Binder design notes: a minibinder against the mitochondrial ribosomal protein bL19m

The most distinctive feature of this site is a phenylalanine on a strand of the target, with valines, an isoleucine and a second phenylalanine close by. Together they make a greasy patch in a surface otherwise rich in charge. The target is the large ribosomal subunit protein bL19m from an arthropod, a component of the mitochondrial ribosome, and the binder is a minibinder of 63 residues. Everything here, structures and outcomes alike, is computed rather than measured: the effects are what a structural model considers likely, and no experiment has checked them.

Target sequence: MLPGSILAVTVSDNSAPGKQNRFVGICIMRNGVGVRHQFTLRNVVDNQGVEIMYDLYCPLILKIEVLRLEKRLDEHLRYLRDAPHEYSTFPFDMEAQTHTEGAPVPINTLKVKLKPRPWLERWERQELKGVQDLGLPQVFYERAEKQYRQVITEEDQLPIWEQVDRHRTTVEESQRRERRRKLLQKPS
Starting binder sequence: RRRHRYPLAILRVRDPDGRPVAYIIFWGNGDPDDDDDDDFDFSDYDLSRFMDVSNADILDVDD

Predicted structure:
């Protein structure tokens, strides 16, 4: 789960046969290790901020849909709790965007305006790149963007991994040809 | 530490074996002038709207 993406989670509901519930929200954070990964979705429903923290391997989860695959400038989006609801409101009927396999994940550079007295501490706000009016030097934001583009660089490194694999294959093929040549050669 | 901003309510959702599997958290709008109605009235919200809460418990957020 990538913080910043919009997801839909469908869960089974035991209160009635075949009943299901679907929640749509933006992923604001991930926690945990191994099979105990948790992720939190946020939406505003009827002017009420609602967050659901799911265990990724919750047996009630029937389906997880990615409605919009993207990432933000920050590793978590808990600051949305201190922002106008428009930044956390997503239609439950929004359609999934098609993502081309192998294409880089888009970076949404939206900067969010916080309400006048946010509960986030000043030092927390200064570390966030997706919040307006941080008063930080522009070089800090440029470094954050560069770092996020470096995460996409894993896809740019695929040709390197392919080159390593091709080199190994060539070496193995050469060794196999030499072994075969020895086997096929008759003693003089 | 000292922040007065807190969730209005938290539901801990359990599977049939009693294990916690999710948390539903209700947040205020973040406007300190507007939002001091600390009495979150569960009768005004359909808590089961997003998940089956028949095996859930409400966590105490103000104590």
């Amino acid at each position: 789960m990538l913080p910043g993406s919009i997801l839909a989670v469908t869960v089974s509901d035991n209160s009635a046969p075949g009943k299901q519930n679907r929640f749509v929200g933006i992923c604001i954070m991930r926690n945990g290790v191994g099979v105990r990964h948790q992720f939190t979705l946020r939406n505003v429903v009827d002017n009420q901020g609602v967050e659901i923290m799911y265990d990724l391997y919750c047996p009630l989860i029937l389906k997880i849909e990615v409605l919009r695959l993207e990432k933000r400038l920050d590793e978590h989006l808990r600051y949305l709790r201190d922002a106008p609801h428009e930044y956390s409101t997503f239609p439950f009927d929004m359609e999934a965007q098609t993502h081309t396999e192998g294409a880089p994940v888009p970076i949404n550079t939206l900067k969010v305006k916080l309400k006048p007295r946010p509960w986030l501490e000043r030092w927390e706000r200064q570390e966030l790149k997706g919040v307006q009016d941080l008063g930080l030097p522009q070089v800090f934001y440029e470094r954050a963007e560069k770092q996020y583009r470096q995460v996409i660089t894993e896809e740019d490194q695929l040709p390197i991994w392919e080159q390593v694999d091709r080199h190994r294959t060539t070496v193995e093929e050469s060794q196999r040809r030499e072994r075969r040549r020895k086997l096929l050669q008759k003693p003089s | 530490r000292r922040r007065h901003r807190y969730p209005l309510a938290i539901l801990r959702v359990r599977d049939p074996d009693g294990r916690p599997v999710a948390y539903i958290i209700f947040w205020g709008n973040g406007d300190p002038d507007d939002d001091d109605d600390d009495d979150f009235d569960f009768s005004d919200y359909d808590l089961s709207r997003f998940m089956d809460v028949s095996n859930a418990d409400i966590l105490d957020v103000d104590d």

The central phenylalanine is the target's Phe23, and its neighbours are Val45, Val50, Ile52 and Phe92. In the starting model, the binder's Phe50, on a loop, packs on all five. The binder's second strand, residues 21 to 27, pairs backbone to backbone with the target strand running from Gly49 to Asp55. Around this core, the binder's Arg5 and Arg49 form salt bridges with the target's Asp82 and Asp46, and the binder's Asp33 forms one with the target's Arg117. Each round below applies its substitutions to the template, meaning the best design so far; a variant predicted to do better becomes the new template.

Round 1 makes two substitutions in the binder, phenylalanine 26 to leucine and aspartate 60 to proline. Once they are made, the binder is predicted to grip the target more tightly than the template does, so both are carried forward. Residue 26 sits on the central strand, where Phe26 packs on the target's Gln48 and Val50; Leu26 keeps only the Val50 contact. Residue 60 has no steady contact before or after. Elsewhere the binder's Tyr45 gains packing on Val50 and a hydrogen bond to the backbone of Val45, while Arg5 loses its salt bridge with Asp82 and Asp52 its hydrogen bond to the backbone of Asn14. The smaller leucine may leave more room for Tyr45, though the two changes are not separated.

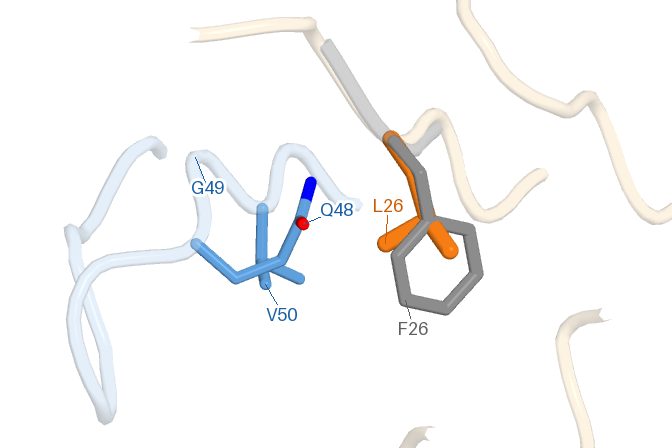
Close-up of phenylalanine 26 to leucine near the target's Gln48, Gly49 and Val50 (blue), with the old side chain in gray, the new one in orange, and the old binder laid onto the new pose. Throughout, dashed lines are the polar contacts of just the one model drawn; the text follows the consensus of the predictions, so the two can differ.

Round 2 makes three substitutions, histidine 4 to arginine, valine 21 to proline and tryptophan 27 to tyrosine. Scoring them together suggests poorer predicted binding to the target, and the template stays as it was. On the N-terminal loop, Arg4 now packs on the target's Trp119, which His4 hardly reaches. At the start of the strand, Val21 packs on Cys58, whereas Pro21 makes only slight contact with Asp55. At its far end, Tyr27 keeps the backbone pairing with Gln48 and Gly49 and the packing on Glu51 and Arg81, but trades Trp27's hydrogen bond to Glu51 for one to Arg81. The binder also shifts, bringing Arg19, Pro20 and Pro32 against the target's Pro59, Asp55 and Arg117. Proline generally suits a strand poorly, which may be part of the cost.

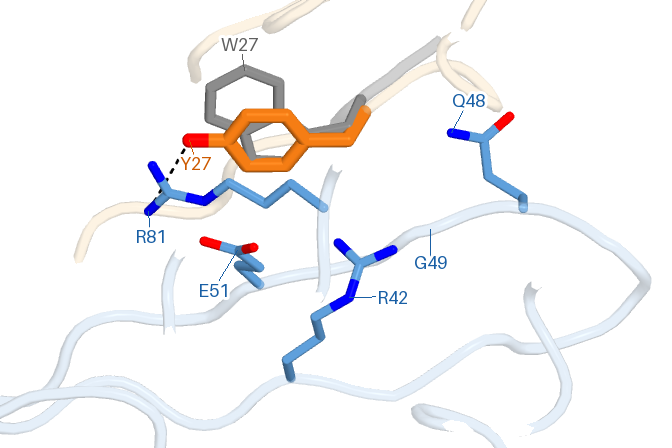
Close-up of tryptophan 27 to tyrosine, with the target's Arg42, Gln48, Gly49, Glu51 and Arg81.

Round 3 makes two substitutions, isoleucine 24 to arginine and arginine 49 to tyrosine. The variant is predicted to associate far less readily with the target than the template does, and neither change is kept. Ile24, in the middle of the strand, packs on the target's Ile52; Arg49, on a loop, holds a salt bridge with Asp46. The model does not settle on a reliable position for the variant, so its new contacts cannot be read. A charged arginine facing greasy Ile52 is a plausible reason, but the round does not isolate it.

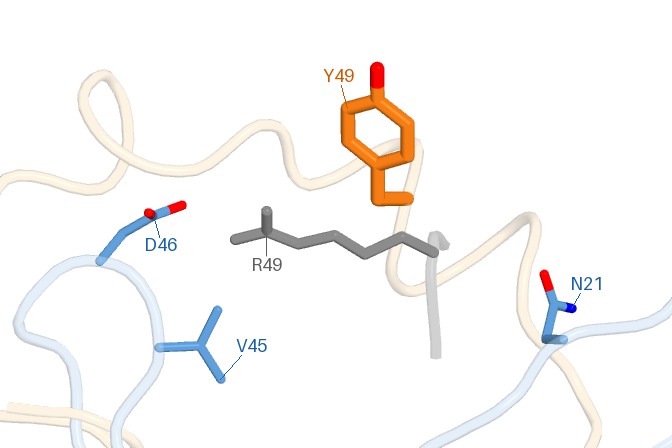
Close-up of arginine 49 to tyrosine, with the target's Asn21, Val45 and Asp46 and the variant laid onto the earlier design's pose.

Round 4 makes three substitutions, leucine 26 to tyrosine, phenylalanine 50 to valine and aspartate 52 to lysine. With them in place, the target is predicted to be engaged far worse than by the template, which is retained. In the template, Leu26 packs on Val50, and Phe50 packs on Phe23, Val45, Val50 and Phe92. Asp52 packs on the target's Asp13 despite the like charge, so a lysine there looks attractive on charge alone. Again the model gives no dependable placement. Valine's smaller side chain probably fills the patch around Phe23 less well, though three changes are mixed here.

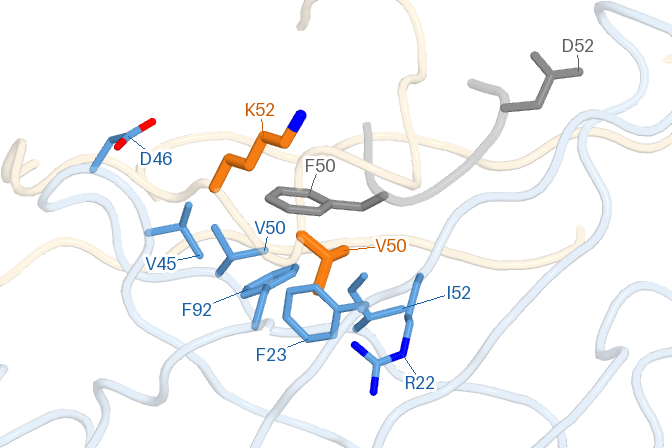
Close-up of phenylalanine 50 to valine and aspartate 52 to lysine, with the target's Arg22, Phe23, Val45, Asp46, Val50, Ile52 and Phe92 and the variant laid onto the earlier design's pose.

Round 5 makes two substitutions, histidine 4 to leucine and tyrosine 23 to valine. Once they are made, the binder is predicted to grip the target about as tightly as the template does, so the template does not change. Tyr23 lies on the strand, pairing with the backbone of the target's Met53 and packing on its side chain, and Val23 does both as well. Leu4 has no steady contact, where His4 has only a slight one with Trp119. The binder shifts a little, and its Pro16 comes to pack on Asn14. The backbone pairing does not depend on the side chain, which probably explains the tolerance at 23.

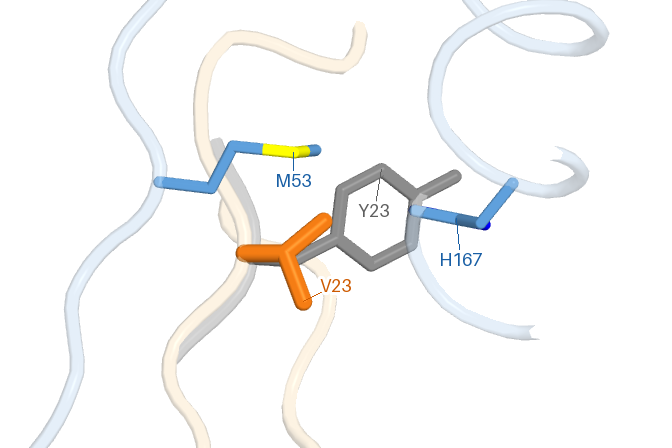
Close-up of tyrosine 23 to valine, with the target's Met53 and His167 and the old binder laid onto the new pose.

Round 6 makes two substitutions, serine 48 to glutamine and phenylalanine 50 to threonine. Scoring the pair suggests much poorer predicted binding to the target, and both are dropped. Both residues sit on the loop beside the Phe23 patch. Gln48 gains a backbone hydrogen bond to the target's Asn21, where Ser48 has only slight contacts with Asp13 and Asn21. Thr50 still packs on Phe23 and picks up Ile52, but loses Val45, Val50 and Phe92. In the shifted pose, Trp27 packs on Gly49 and Tyr45 loses its hydrogen bond to the backbone of Val45. Threonine is smaller and more polar than phenylalanine, a likely handicap in a greasy patch.

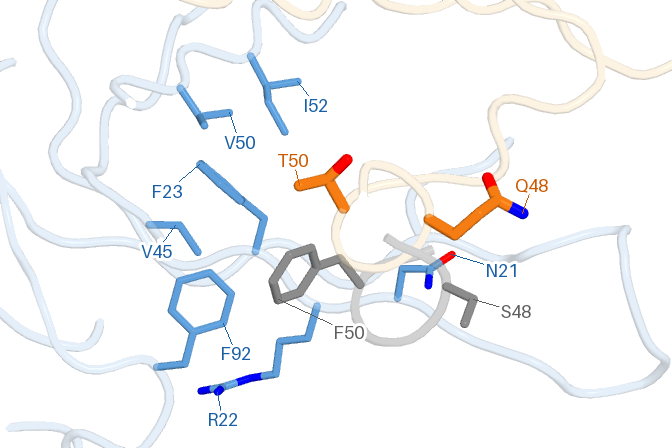
Close-up of phenylalanine 50 to threonine and serine 48 to glutamine, with the target's Asn21, Arg22, Phe23, Val45, Val50, Ile52 and Phe92.

Round 7 makes two substitutions, phenylalanine 50 to valine and aspartate 62 to threonine. The variant is predicted to associate far less readily with the target than the template does, and the template stands. Residue 62, near the C-terminus, has no steady contact in either version, so position 50 is the likelier source of the loss. Val50 packs on Phe23 and Ile52 but gives up the target's Val45, Val50 and Phe92. New packing of Met51 on Val11 and a backbone hydrogen bond from Asp52 to Asn21 do not make up for it. Valine is greasy enough for the patch, so the shortfall is probably one of size.

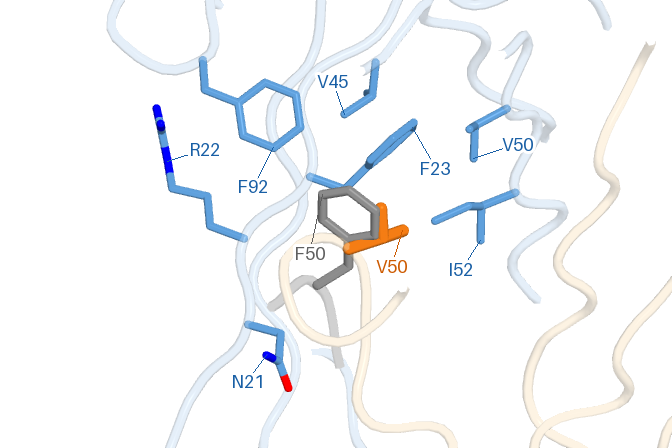
Close-up of phenylalanine 50 to valine, with the target's Asn21, Arg22, Phe23, Val45, Val50, Ile52 and Phe92.

Round 8 makes two substitutions, isoleucine 24 to lysine and isoleucine 25 to valine. With them in place, the target is predicted to be engaged far worse than by the template, and neither is adopted. These neighbours sit mid-strand: Ile24 packs on the target's Ile52, and Ile25 pairs with the backbone of Glu51. The variant's position is too uncertain for its contacts to be read. Isoleucine to valine is a mild change, so the lysine's charge opposite Ile52 is the more likely problem.

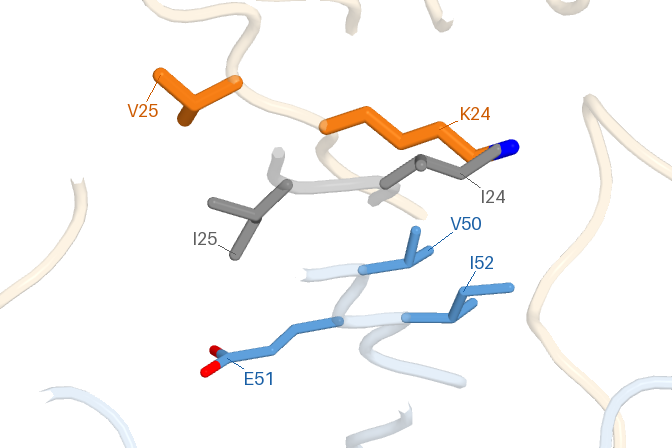
Close-up of isoleucine 24 to lysine and isoleucine 25 to valine, with the target's Val50, Glu51 and Ile52 and the variant laid onto the earlier design's pose.

Round 9 makes two substitutions, asparagine 29 to leucine and arginine 49 to phenylalanine. Once they are made, the binder is predicted to grip the target more loosely than the template does, and the template is kept. Asn29, on the loop after the strand, hydrogen-bonds to the target's His85. Leu29 instead packs on Asn47 and His85 and makes a backbone hydrogen bond to Lys115. Phe49 gives up the salt bridge with Asp46 for packing on Phe92 and a backbone hydrogen bond to Asn21, while Phe50 gains packing on Ile52. Leucine cannot replace the side-chain hydrogen bond to His85, which may matter, but with so many contacts gained the loss is not clearly explained.

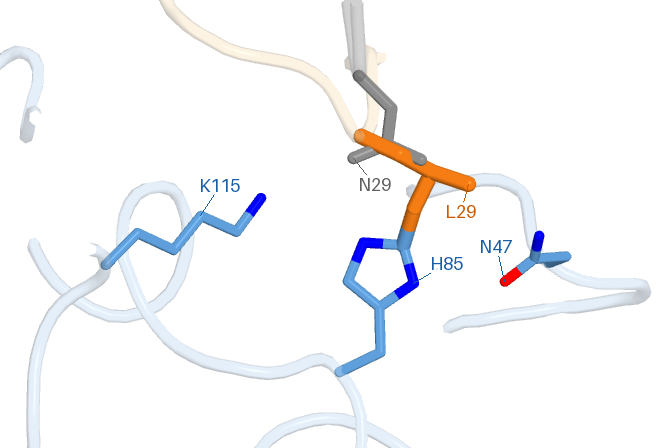
Close-up of asparagine 29 to leucine, with the target's Asn47, His85 and Lys115.

Round 10 makes two substitutions, histidine 4 to tryptophan and phenylalanine 50 to valine. Scoring them suggests much poorer predicted binding to the target, and neither is kept. Trp4 makes only slight contact with the target's Arg117, little more use than His4 makes of Trp119. Val50 again packs on Phe23 and Ile52 and loses Val45, Val50 and Phe92. The shifted pose restores the salt bridge between Arg5 and Asp82, and adds packing of Arg49 on Val45 and Met51 on Val11. These gains at the rim apparently do not offset a smaller side chain at the centre.

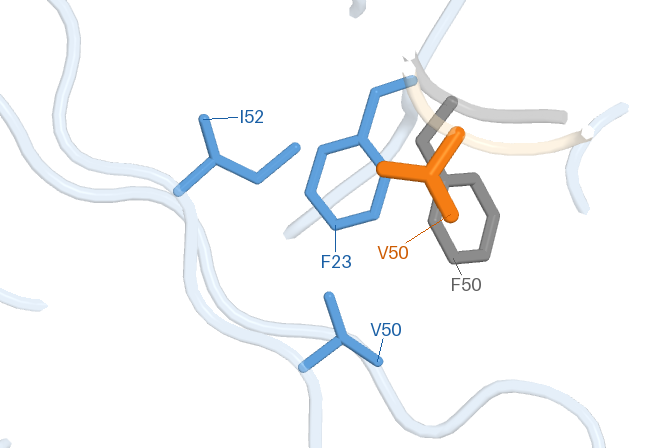
Close-up of phenylalanine 50 to valine, with the target's Phe23, Val50 and Ile52 and the old binder laid onto the new pose.

Round 11 makes three substitutions, leucine 8 to valine, alanine 22 to glutamate and arginine 49 to proline. The variant is predicted to associate far less readily with the target than the template does, so the template carries on. Leu8, on the first strand, has a slight contact with Gln48. Ala22, on the pairing strand, lies lightly against Ile52 and Met53, and Arg49 bridges to Asp46. No reliable pose emerges for the variant. Glutamate brings both bulk and charge next to two greasy residues, a possible cause among three.

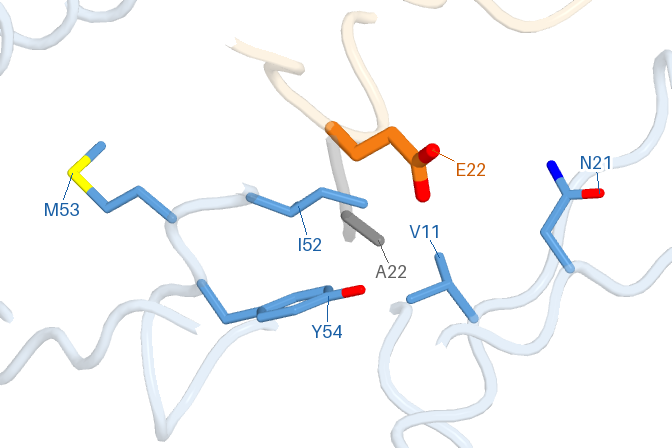
Close-up of alanine 22 to glutamate, with the target's Val11, Asn21, Ile52, Met53 and Tyr54.

Round 12 makes two substitutions, arginine 1 to glutamate and alanine 22 to leucine. With them in place, the target is predicted to be engaged worse than by the template, which remains in use. Residue 1 has no steady contact in either version. Leu22 packs on the target's Tyr54, more than Ala22 manages, and in the shifted pose Val21 packs on Leu60 and Met51 on Ile52. The contacts do not explain the loss, since most of the visible changes are gains.

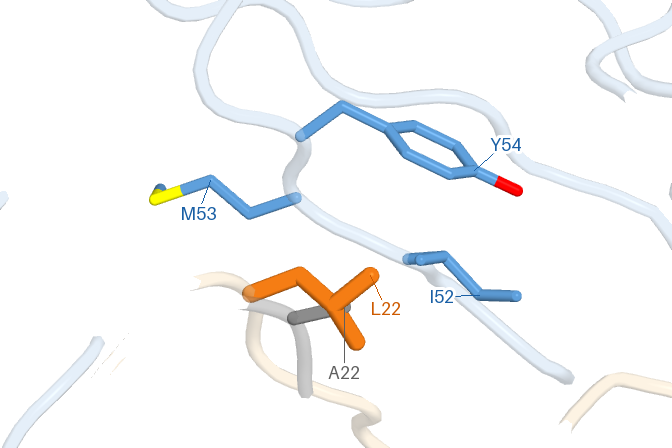
Close-up of alanine 22 to leucine, with the target's Ile52, Met53 and Tyr54.

Round 13 makes two substitutions, proline 16 to glutamine and arginine 49 to glutamine. Once they are made, the binder is predicted to grip the target about as tightly as the template does, and the template is unchanged. Residue 16 has a slight contact with the target's Asn14 either way. Gln49 loses the salt bridge with Asp46 and keeps only light contacts with Asn21, Arg22 and Val45, while Phe50 gains packing on Ile52. An uncharged polar side chain seems sufficient at 49, so the salt bridge is probably not essential.

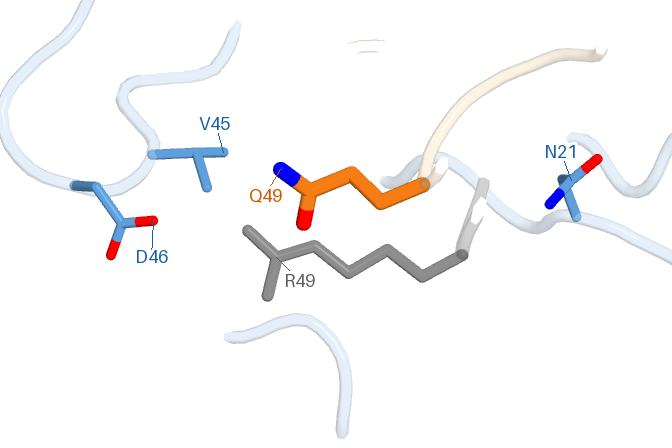
Close-up of arginine 49 to glutamine, with the target's Asn21, Val45 and Asp46.

Round 14 makes three substitutions, serine 48 to glutamate, phenylalanine 50 to lysine and methionine 51 to alanine. Scoring the trio suggests much poorer predicted binding to the target, and none is taken up. All three lie on the loop over the greasy patch, where Ser48 lightly touches Asp13 and Asn21, and Met51 lightly touches Val11, Asn21, Ile52 and Tyr54. The variant cannot be placed with confidence. Lysine puts a charge where Phe50 met greasy side chains, which is probably unfavourable, though Glu48 near Asp13 could also hurt.

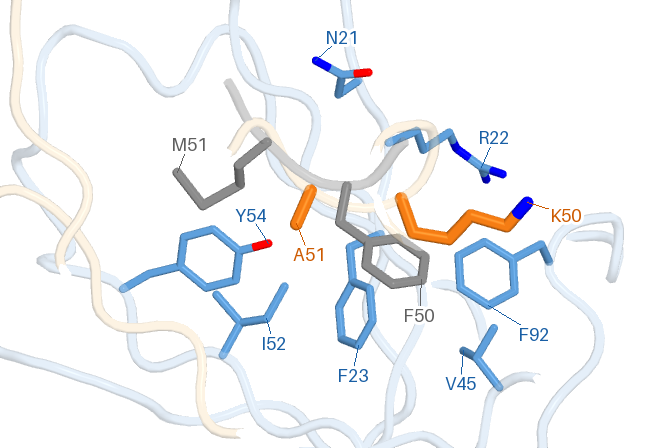
Close-up of phenylalanine 50 to lysine and methionine 51 to alanine, with the target's Asn21, Arg22, Phe23, Val45, Ile52, Tyr54 and Phe92.

Round 15 makes two substitutions, arginine 5 to phenylalanine and serine 48 to glutamine. The variant is predicted to associate as readily with the target as the template does, and the template is left alone. On the N-terminal loop, Arg5 packs on the target's Trp119, while Phe5 packs on Gln157 instead. Gln48 hydrogen-bonds to Asp13 and, through its backbone, to Asn21. The pose shifts so that Pro32 packs on Arg117, Met51 packs on Ile52, and Asp52 hydrogen-bonds to the backbone of Asn14. Gains and losses may simply balance.

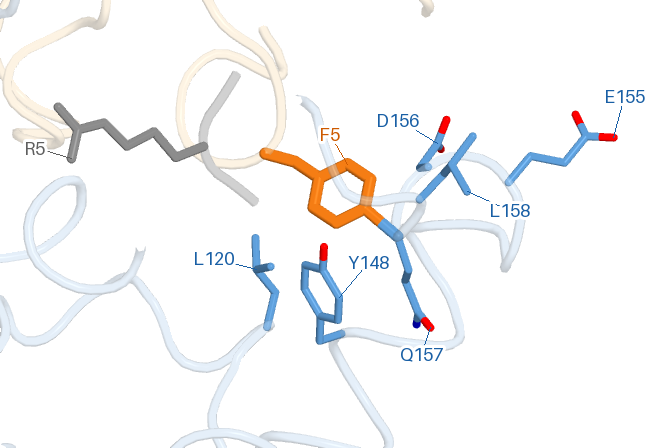
Close-up of arginine 5 to phenylalanine, with the target's Leu120, Tyr148, Glu155, Asp156, Gln157 and Leu158 and the old binder laid onto the new pose.

Round 16 makes three substitutions, arginine 5 to alanine, tyrosine 45 to phenylalanine and aspartate 63 to asparagine. With them in place, the target is predicted to be engaged better than by the template, and all three are carried forward. Ala5 gives up Trp119 but packs on the target's Arg81 and makes backbone hydrogen bonds to Asp82 and Arg122. Phe45, on a loop, keeps the packing on Val45, Gln48 and Val50 and loses only the hydrogen bond to the backbone of Val45. Residue 63 has no steady contact. The N-terminal loop shifts, so that His4 packs on Arg122 and Arg3 on Arg117 despite the like charge. Alanine's small size may let this loop sit closer, but the round does not separate its effect from that of Phe45.

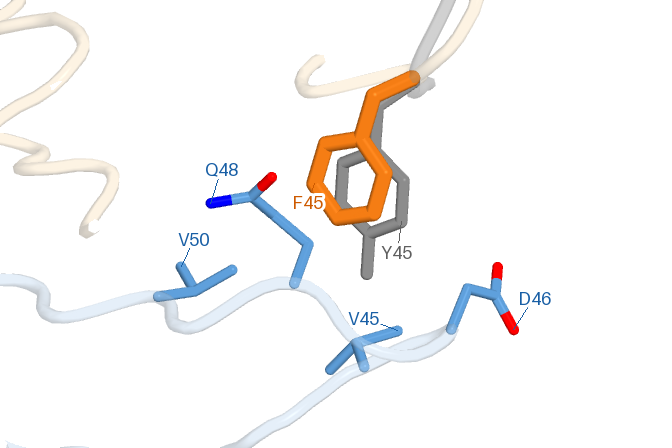
Close-up of tyrosine 45 to phenylalanine, with the target's Val45, Asp46, Gln48 and Val50 and the old binder laid onto the new pose.

Round 17 makes three substitutions, serine 43 to isoleucine, phenylalanine 50 to asparagine and leucine 59 to isoleucine. Once they are made, the binder is predicted to grip the target far more loosely than the template does, and none is kept. Residues 43 and 59 have no steady contact before or after. Asn50 still packs on Phe23 and Phe92 but loses the target's Val45 and Val50. Trp27 gains packing on Gly49, and Arg49 loses its salt bridge with Asp46. A polar asparagine is probably a poor match for the greasy patch.

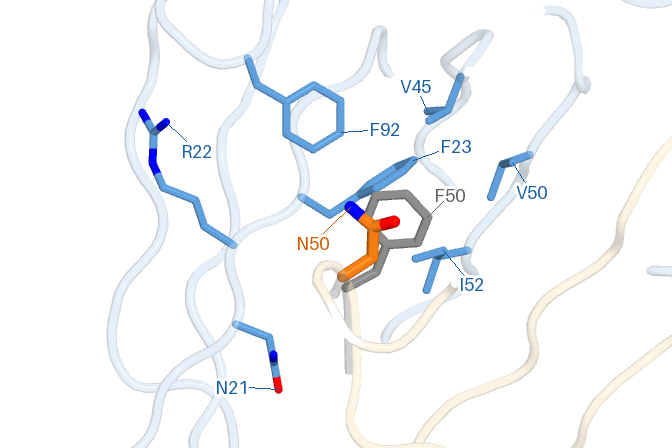
Close-up of phenylalanine 50 to asparagine, with the target's Asn21, Arg22, Phe23, Val45, Val50, Ile52 and Phe92.

The best design overall is therefore the one from round 16. It differs from the start by Ala5, Leu26, Phe45, Pro60 and Asn63, and is predicted to bind far better than the start, with a confidently modelled interface.

Final binder sequence: RRRHAYPLAILRVRDPDGRPVAYIILWGNGDPDDDDDDDFDFSDFDLSRFMDVSNADILPVDN

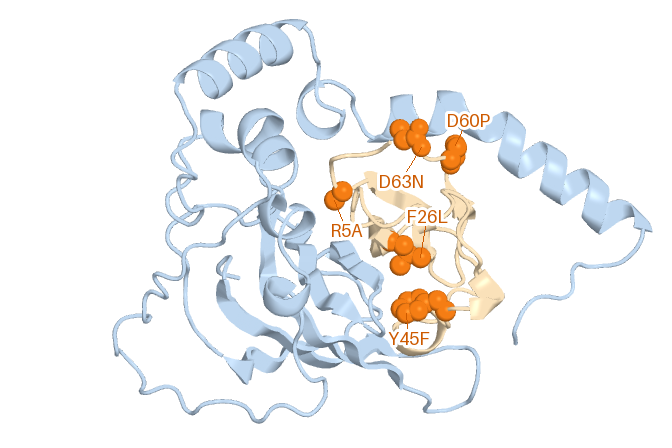
The whole final complex, with the target in pale blue, the binder in pale orange, and the side chains that differ from the start as orange spheres.

What this target wants from a binder, as far as the predictions go, is first a large aromatic side chain over Phe23. Phenylalanine at binder position 50 fills that role, and every round that replaces it, with valine, threonine, lysine or asparagine, is predicted to do far worse. Other changes always come along, but in round 7 the companion touches nothing.

Next comes a strand that pairs with the target's Gly49 to Asp55. The predictions favor a greasy residue at 24, facing Ile52, since both rounds with a positive charge there fare far worse. They also favor keeping alanine at 22, where glutamate and leucine both appear in losing rounds, and avoiding proline at 21, though no round isolates these. Position 23 is more forgiving: tyrosine and valine serve about equally. Leucine at 26 and an aromatic at 45 belong to the best design, and Trp27 is worth keeping because its one replacement comes in a losing round.

At the edges, a small residue at 5 appears to help the N-terminal loop settle against Arg81, Asp82 and Arg122, though its share of the gain is unproven. The salt bridge from Arg49 to Asp46 looks optional, since glutamine does about as well; tyrosine, phenylalanine and proline there appear only in losing combinations. The predictions favor securing the greasy centre and the strand pairing first, and adjusting the charged rim afterwards.